# Mutations in a nanobody designed against an RNA phosphodiesterase

The target was RNA 2',3'-cyclic 3'-phosphodiesterase from Enteractinococcus.

Target sequence: MTRYFIGLMLPPPVQAHLTGLVNTIRAALPAQRPLKVSWNHPADLHCTLVFIGHSHDEHRLVISMTEVAAQLPATTLTLAGATHWLGRNSLAVPVKGADELGTAFIERMGQLSSDRWAGRRPFHGHVTIGRVRPRPRPAEDLFTQHIVEPVAWQATQVQLVRGTDASSGPRYRVVAHAPLAGPLNI

Starting nanobody, numbered sequentially: EVQLVESGGGVVQPGGSLRLSCAASGSEEDIIIRAWYRQAPGKQRELVALISDKGSPKSADSVKGRFTISRVNAKDTVYLQMNSLRPEDTALYYCYMLNKEREDYSFYWGQGTLVTVSS

Backbone model:
Amino acid sequence: MTRYFIGLMLPPPVQAHLTGLVNTIRAALPAQRPLKVSWNHPADLHCTLVFIGHSHDEHRLVISMTEVAAQLPATTLTLAGATHWLGRNSLAVPVKGADELGTAFIERMGQLSSDRWAGRRPFHGHVTIGRVRPRPRPAEDLFTQHIVEPVAWQATQVQLVRGTDASSGPRYRVVAHAPLAGPLNI
Amino acid sequence: EVQLVESGGGVVQPGGSLRLSCAASGSEEDIIIRAWYRQAPGKQRELVALISDKGSPKSADSVKGRFTISRVNAKDTVYLQMNSLRPEDTALYYCYMLNKEREDYSFYWGQGTLVTVSS
């Protein structure tokens, strides 16, 4: 089943930066554990602005995304802070600078989401780096509190991303881009 | 691959009119969004007007009632009719097009055409 989101895919240098963090976490884990850990492919690393889910109208998504993006400034994004749990099993890193974009996209496109309660919580920018099953008890948690060395990059466009059914390699495909307002090299 | 060429910019008195045009070359792919953006000195680039392959023309609030985007039967051309021009409309105007390709959407920018509104 094909799913969509609007978000900010991480550029290759930032992907490599997070791969380094993931390797640090892996090195801290015991060699034999009954945990299932699924690390995201580096090319799949992203900051979601609004989750759409299943949709039959890709053209509408592209047009709406372009209209919303045109009203919002280009911005600097920064990875900073520490790894933390998000939801039940997701391990994430905070993203600074995405809140205006995320809030606007949820407000203006959240009604297009197949998730009826999408946008009912304040937006906090993040990048999910993996999932852990089962989530360890606090006393056994070797995944959180790893400090990410700060790195920044420019977001000058937002992307419509489609999930694929790829069995190996990256699972996400950028199908459209929409420019943000602000100083862009033309 | 695809190249966008704007024309029709120039110097005009306040209250005057200009018609910008933009022609696409080098592609036969479906154009799904045609738009005009502008950037005034010291300002951020902003959307002026947009028309999709399925929708009515839309204009930014700052130009509503004065500027109209349109397309013609050639399918590769978009126009911006600019009426009741004001000094604050002075800017470099850019053509933008979004094309549907095989599985993806590609976007293209023109080089820009300068509009100067001065008394």

All structures and outcomes described here were computed, and none was tested experimentally.

## D104T

Asp104 in the binder's CDR3 formed a salt bridge with target Arg173. Mutation to threonine was predicted to boost binding. Thr104 lay against target Val175, and binder Tyr94 reached target Leu184. Threonine's methyl group probably suited the nonpolar valine, outweighing the lost charge pair. This design became the baseline.

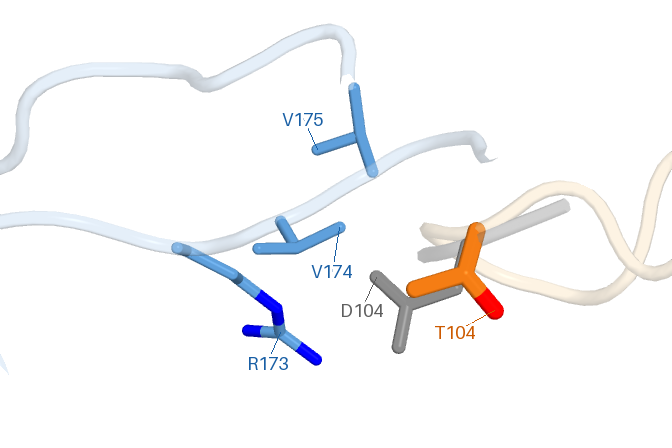
D104T near target Arg173, Val174 and Val175, with the old side chain gray, the new one orange and target residues blue. Here and below, any dashes link polar atoms that lie close in one sampled model; the text goes by what most predictions agree on, which may be fewer bonds.

## Y96E/K100R

In CDR3, Tyr96 rested on target Pro179, and Lys100 paired with target Glu58. Replacing them with glutamate and arginine ranked far worse, and both mutations were discarded. No reliable binding arrangement emerged. A charge beside the nonpolar proline may have been costly, but the two effects could not be separated.

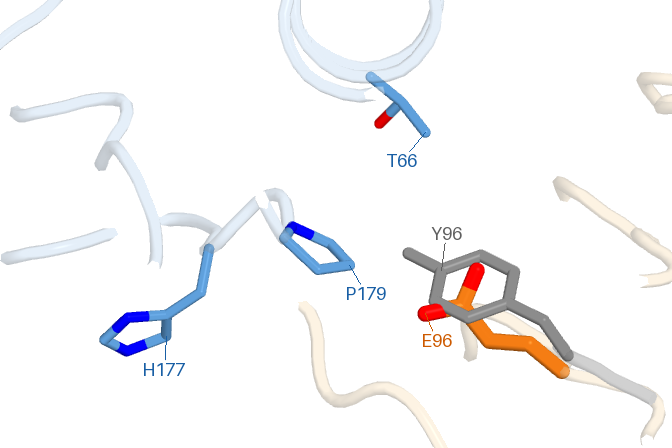
Y96E with target Thr66, His177 and Pro179.

## S52D

Ser52 in CDR2 sat against Ile63 on a target helix. Aspartate there was predicted to diminish binding and was not adopted. Asp52 only grazed Ile63, and in this design nothing appeared to compensate for the looser contact.

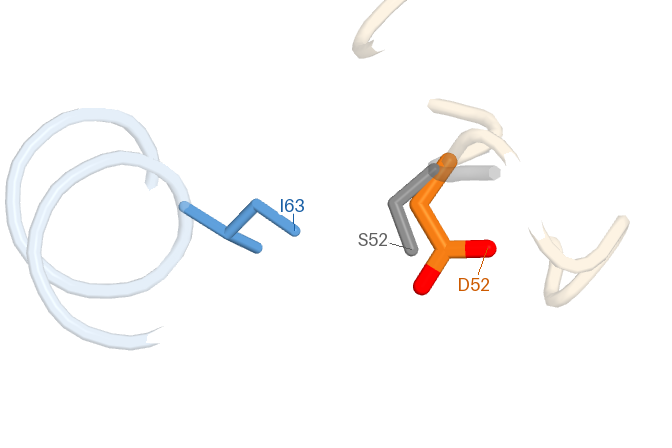
S52D with target Ile63.

## D53Y

Asp53, also in CDR2, made only marginal contact with target His59 and Ile63. The tyrosine design ranked better and became the baseline. Tyr53 pressed against both residues, and binder Lys100 gained contact with His59, although binder Tyr37 left target Ala70. The aromatic ring probably covered this patch of helix better than a short, charged side chain.

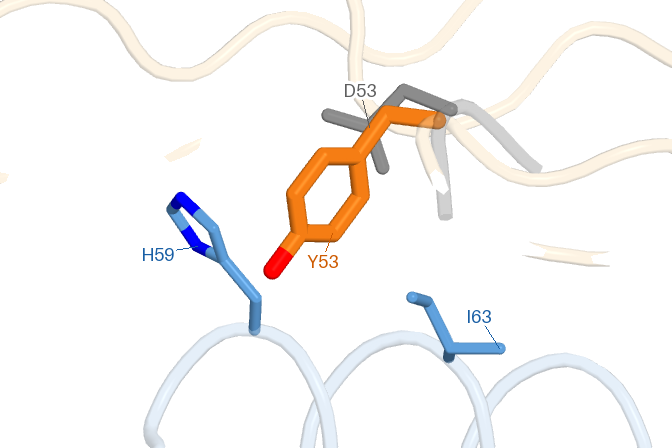
D53Y with target His59 and Ile63.

## K58R

The binder's CDR2 residue Lys58 formed a salt bridge with target Glu67. Arginine left the ranking essentially unchanged, so lysine stayed. Arg58 kept the bridge and added some packing against Glu67, suggesting that either positive side chain could serve.

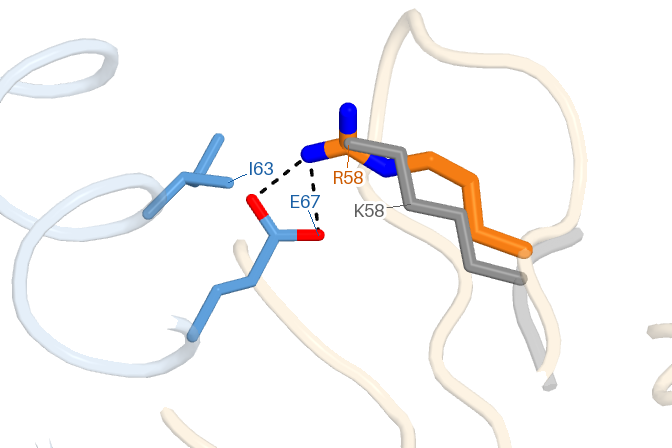
K58R with target Ile63 and Glu67.

## S52Y

Binder Ser52, still touching target Ile63, was mutated to tyrosine. The design ranked far worse and was rejected. Tyr52 contacted Ile63, but binder Tyr53 lost that residue, and binder Lys100 lost target His59. The added ring may have displaced its neighbor from the helix.

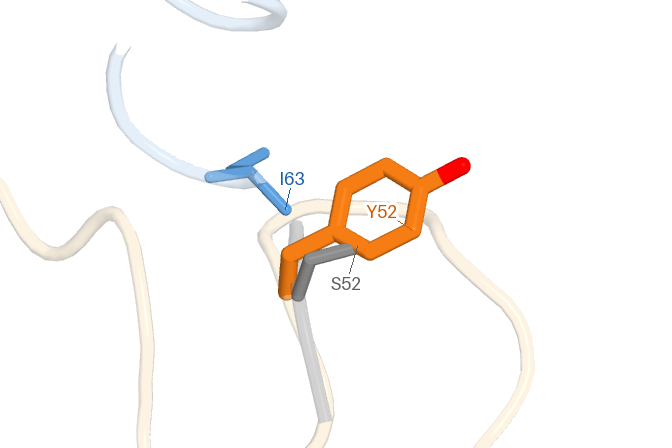
S52Y with target Ile63.

## K54E

Lys54 in CDR2 had touched target His59 at the start but had no consistent partner in the baseline. Reversing its charge had little effect on predicted binding and was not kept. Glu54 also failed to engage the target, which probably explained the tolerance.

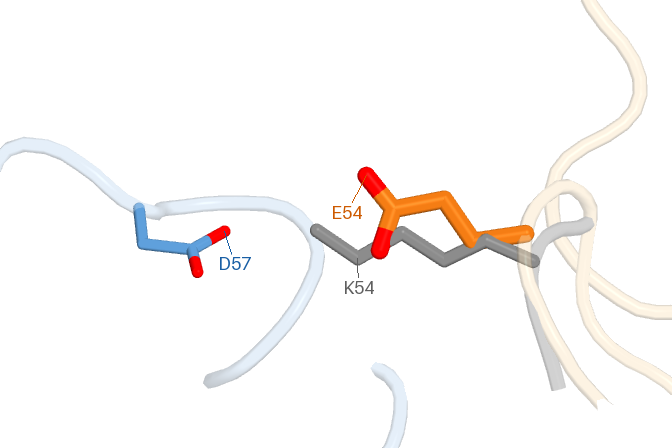
K54E with target Asp57.

## S56R

Ser56 in CDR2 made no lasting contact with the target. With arginine in its place, the design ranked about level, and serine was retained. Even the longer side chain found no partner.

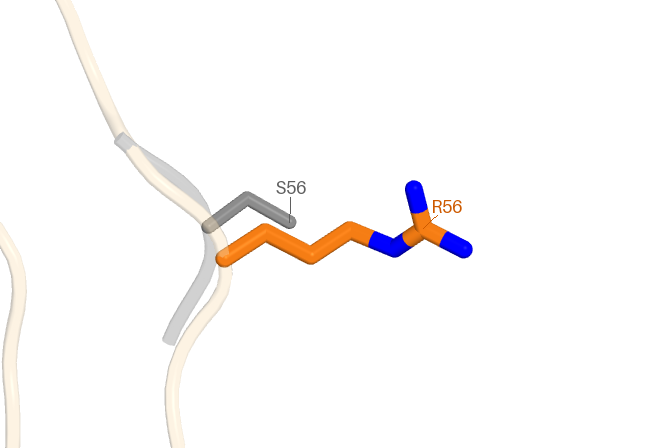
S56R, with no target residue close enough to draw.

## K100G

Binder Lys100 paired with target Glu58 and leaned on His59. Mutation to glycine was predicted to diminish binding, so lysine remained. Gly100 scarcely reached His59, the salt bridge disappeared, and binder Thr104 left target Val175. Binder Tyr37, Tyr96 and Arg102 gained contacts with target Ala70, Thr66 and Tyr4, respectively, but these apparently could not replace the lysine's charge and packing.

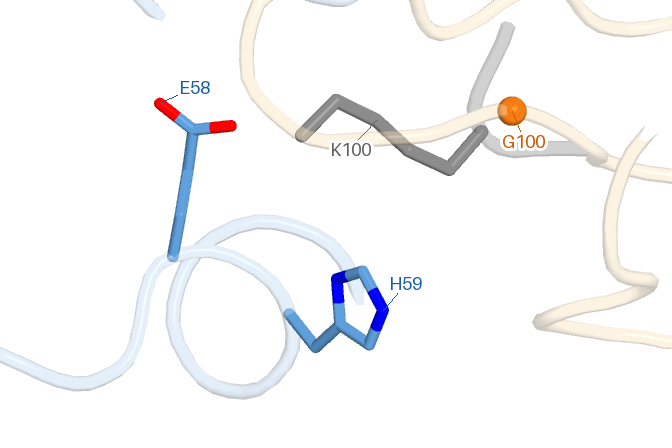
K100G with target Glu58 and His59.

## E103D

Glu103 in CDR3 formed a salt bridge with target Arg162 and lay along Arg173. Shortening it to aspartate made no appreciable difference to the ranking, and the baseline stood. Asp103 bridged to both arginines and made a backbone hydrogen bond with Arg162. Either acid seemed adequate beside this positive patch.

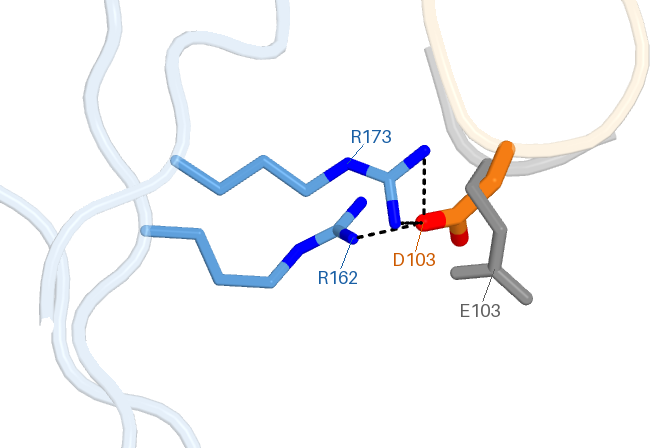
E103D with target Arg162 and Arg173.

## S52D/K58R

This design combined two earlier CDR2 mutations, replacing Ser52, which touched target Ile63, and Lys58, which paired with target Glu67. It was predicted to boost binding and became the baseline. Asp52 only brushed Ile63, and Arg58 kept the salt bridge. In CDR3, Tyr96 gained target Thr66 and Phe107 gained target Pro179.

Alone, K58R had been neutral, while S52D had ranked worse before Tyr53 was present. The gain could therefore have reflected cooperation between the mutations or the changed surroundings of Asp52, and neither could be credited separately.

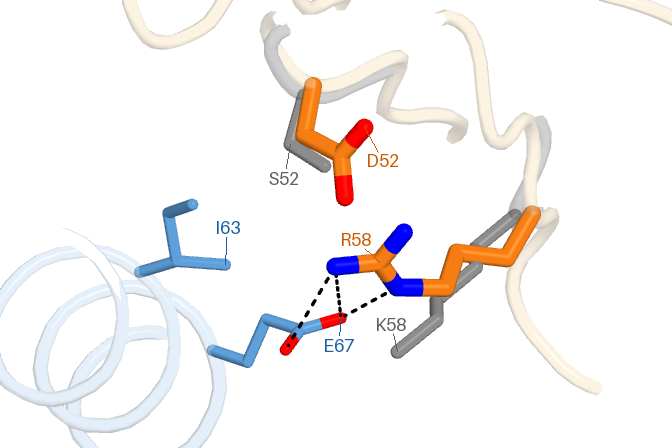
S52D/K58R with target Ile63 and Glu67.

## D52V

Binder Asp52, at the fringe of target Ile63, was replaced with nonpolar valine. The result ranked far worse, and aspartate was kept. Val52 packed against Ile63, and binder Tyr37 regained target Ala70. However, binder Tyr53 lost both His59 and Ile63, and binder Leu98 lost target Val62. As with tyrosine, a hydrophobic side chain at position 52 seemed to gain its own contact at the expense of Tyr53.

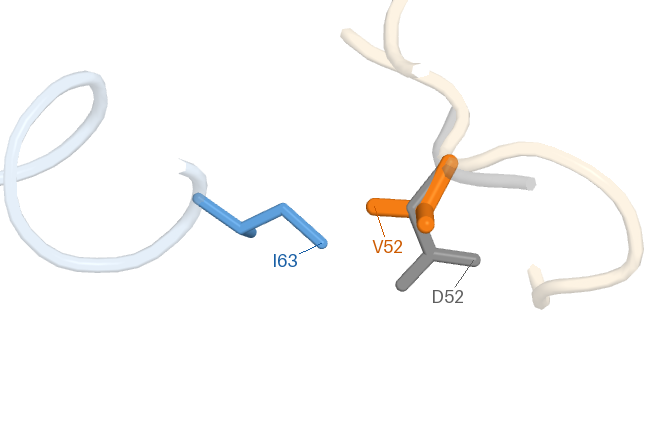
D52V with target Ile63.

## S56R

Binder Ser56, still without a target partner, was mutated to arginine in the updated baseline. Predicted binding was again about the same, and the mutation was dropped. Binder Arg58 added packing against target Glu67, but Arg56 itself remained unengaged.

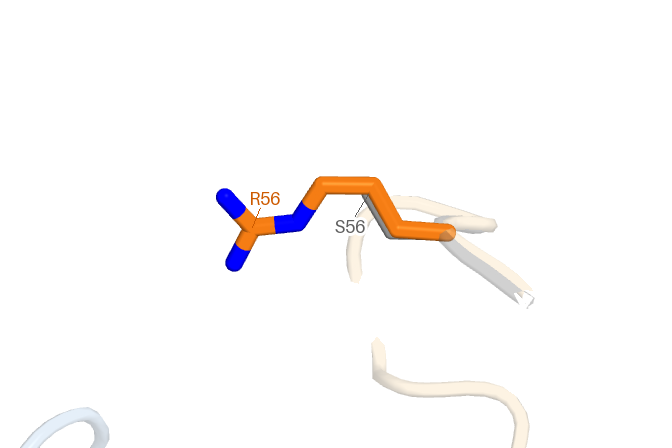
S56R in the updated baseline, with no target residue near enough to show.

## E29R

Glu29 in CDR1 had no persistent contact with the target. The arginine design ranked similarly and was not carried forward. Arg29 made no stable contact either, so charge at this position appeared to matter little.

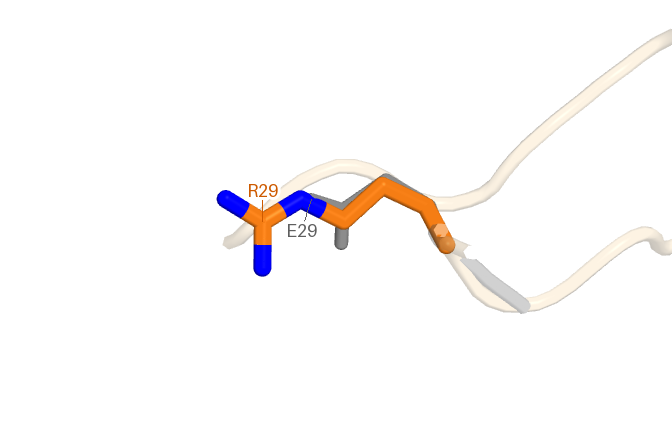
E29R, with no target residue within drawing range.

## Y96L

Binder Tyr96 spanned target Thr66 on the helix and Pro179 on a strand. Leucine was predicted to diminish binding and was rejected. Leu96 lost Thr66 and hardly reached Pro179, although binder Arg58 gained packing against target Glu67. Nonpolar character alone was apparently insufficient without the ring's reach and flat surface.

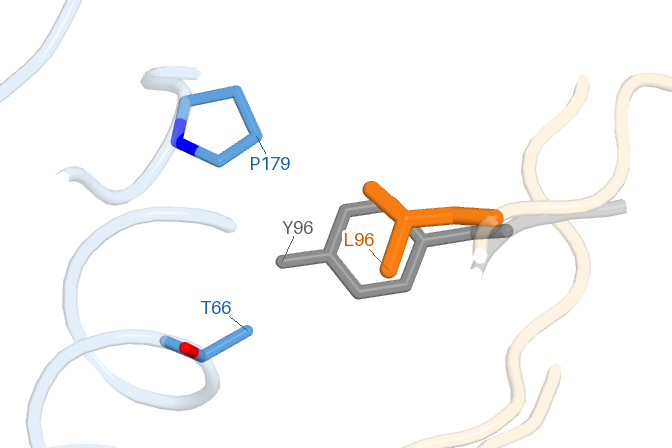
Y96L with target Thr66 and Pro179.

## Y53R/Y96N

Binder Tyr53 covered target His59 and Ile63, while Tyr96 lay against target Thr66 and Pro179. Changing them to arginine and asparagine ranked far worse, and both tyrosines were retained. Arg53 touched and hydrogen-bonded to His59 but lost Ile63, and Asn96 had no stable partner. Binder Arg58 again added packing against target Glu67. Losing aromatic packing at both sites probably caused the decline, though each mutation's share was unresolved.

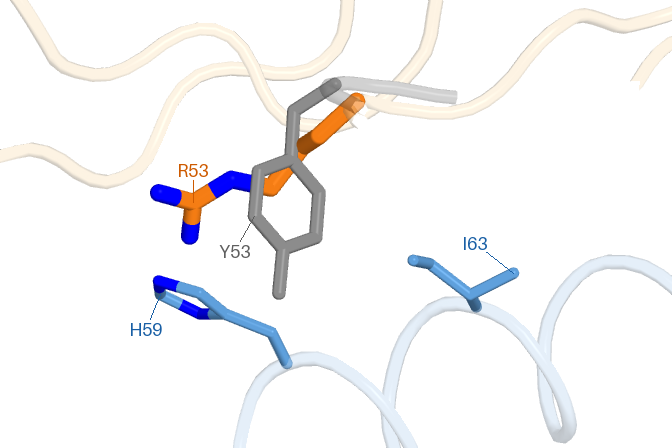
Y53R with target His59 and Ile63.

## The resulting design

The best design carried S52D/D53Y/K58R/D104T. It ranked far better than the starting nanobody, and its interface was predicted with confidence.

Final sequence: EVQLVESGGGVVQPGGSLRLSCAASGSEEDIIIRAWYRQAPGKQRELVALIDYKGSPRSADSVKGRFTISRVNAKDTVYLQMNSLRPEDTALYYCYMLNKERETYSFYWGQGTLVTVSS

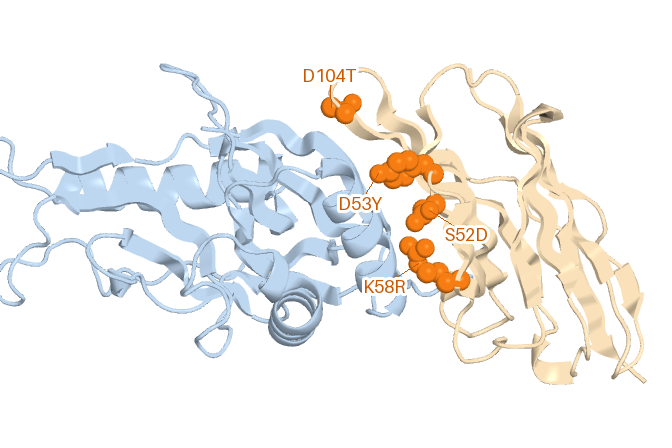
The final complex, with the target pale blue, the binder pale orange and the side chains that differ from the start as orange spheres.

## What the predictions favored

The modelled interface joined a target helix to the neighboring strand. On the helix, the predictions favored an aromatic residue at binder position 53 over target His59 and Ile63. Positive side chains at binder positions 100 and 58 paired with target Glu58 and Glu67. The binder's Ile32, Ile33, Leu47, Leu50 and Leu98, none of them mutated, supplied further nonpolar packing.

Along the strand, threonine was preferred to aspartate at binder position 104, beside target Val175. Tyrosine was favored at position 96, reaching from target Thr66 to Pro179. Binder Phe107 and Trp109 also met Pro179, while binder Tyr105 contacted the helix and formed a backbone hydrogen bond with Val175.

The predictions disfavored smaller replacements for Tyr96, removal of the Lys100 side chain, and hydrophobic residues at position 52 that disturbed Tyr53. Position 52 was best left small and polar, with aspartate favorable only in the design that also held Tyr53 and Arg58. Changing the charge at binder positions 29, 54 and 56 offered no predicted benefit.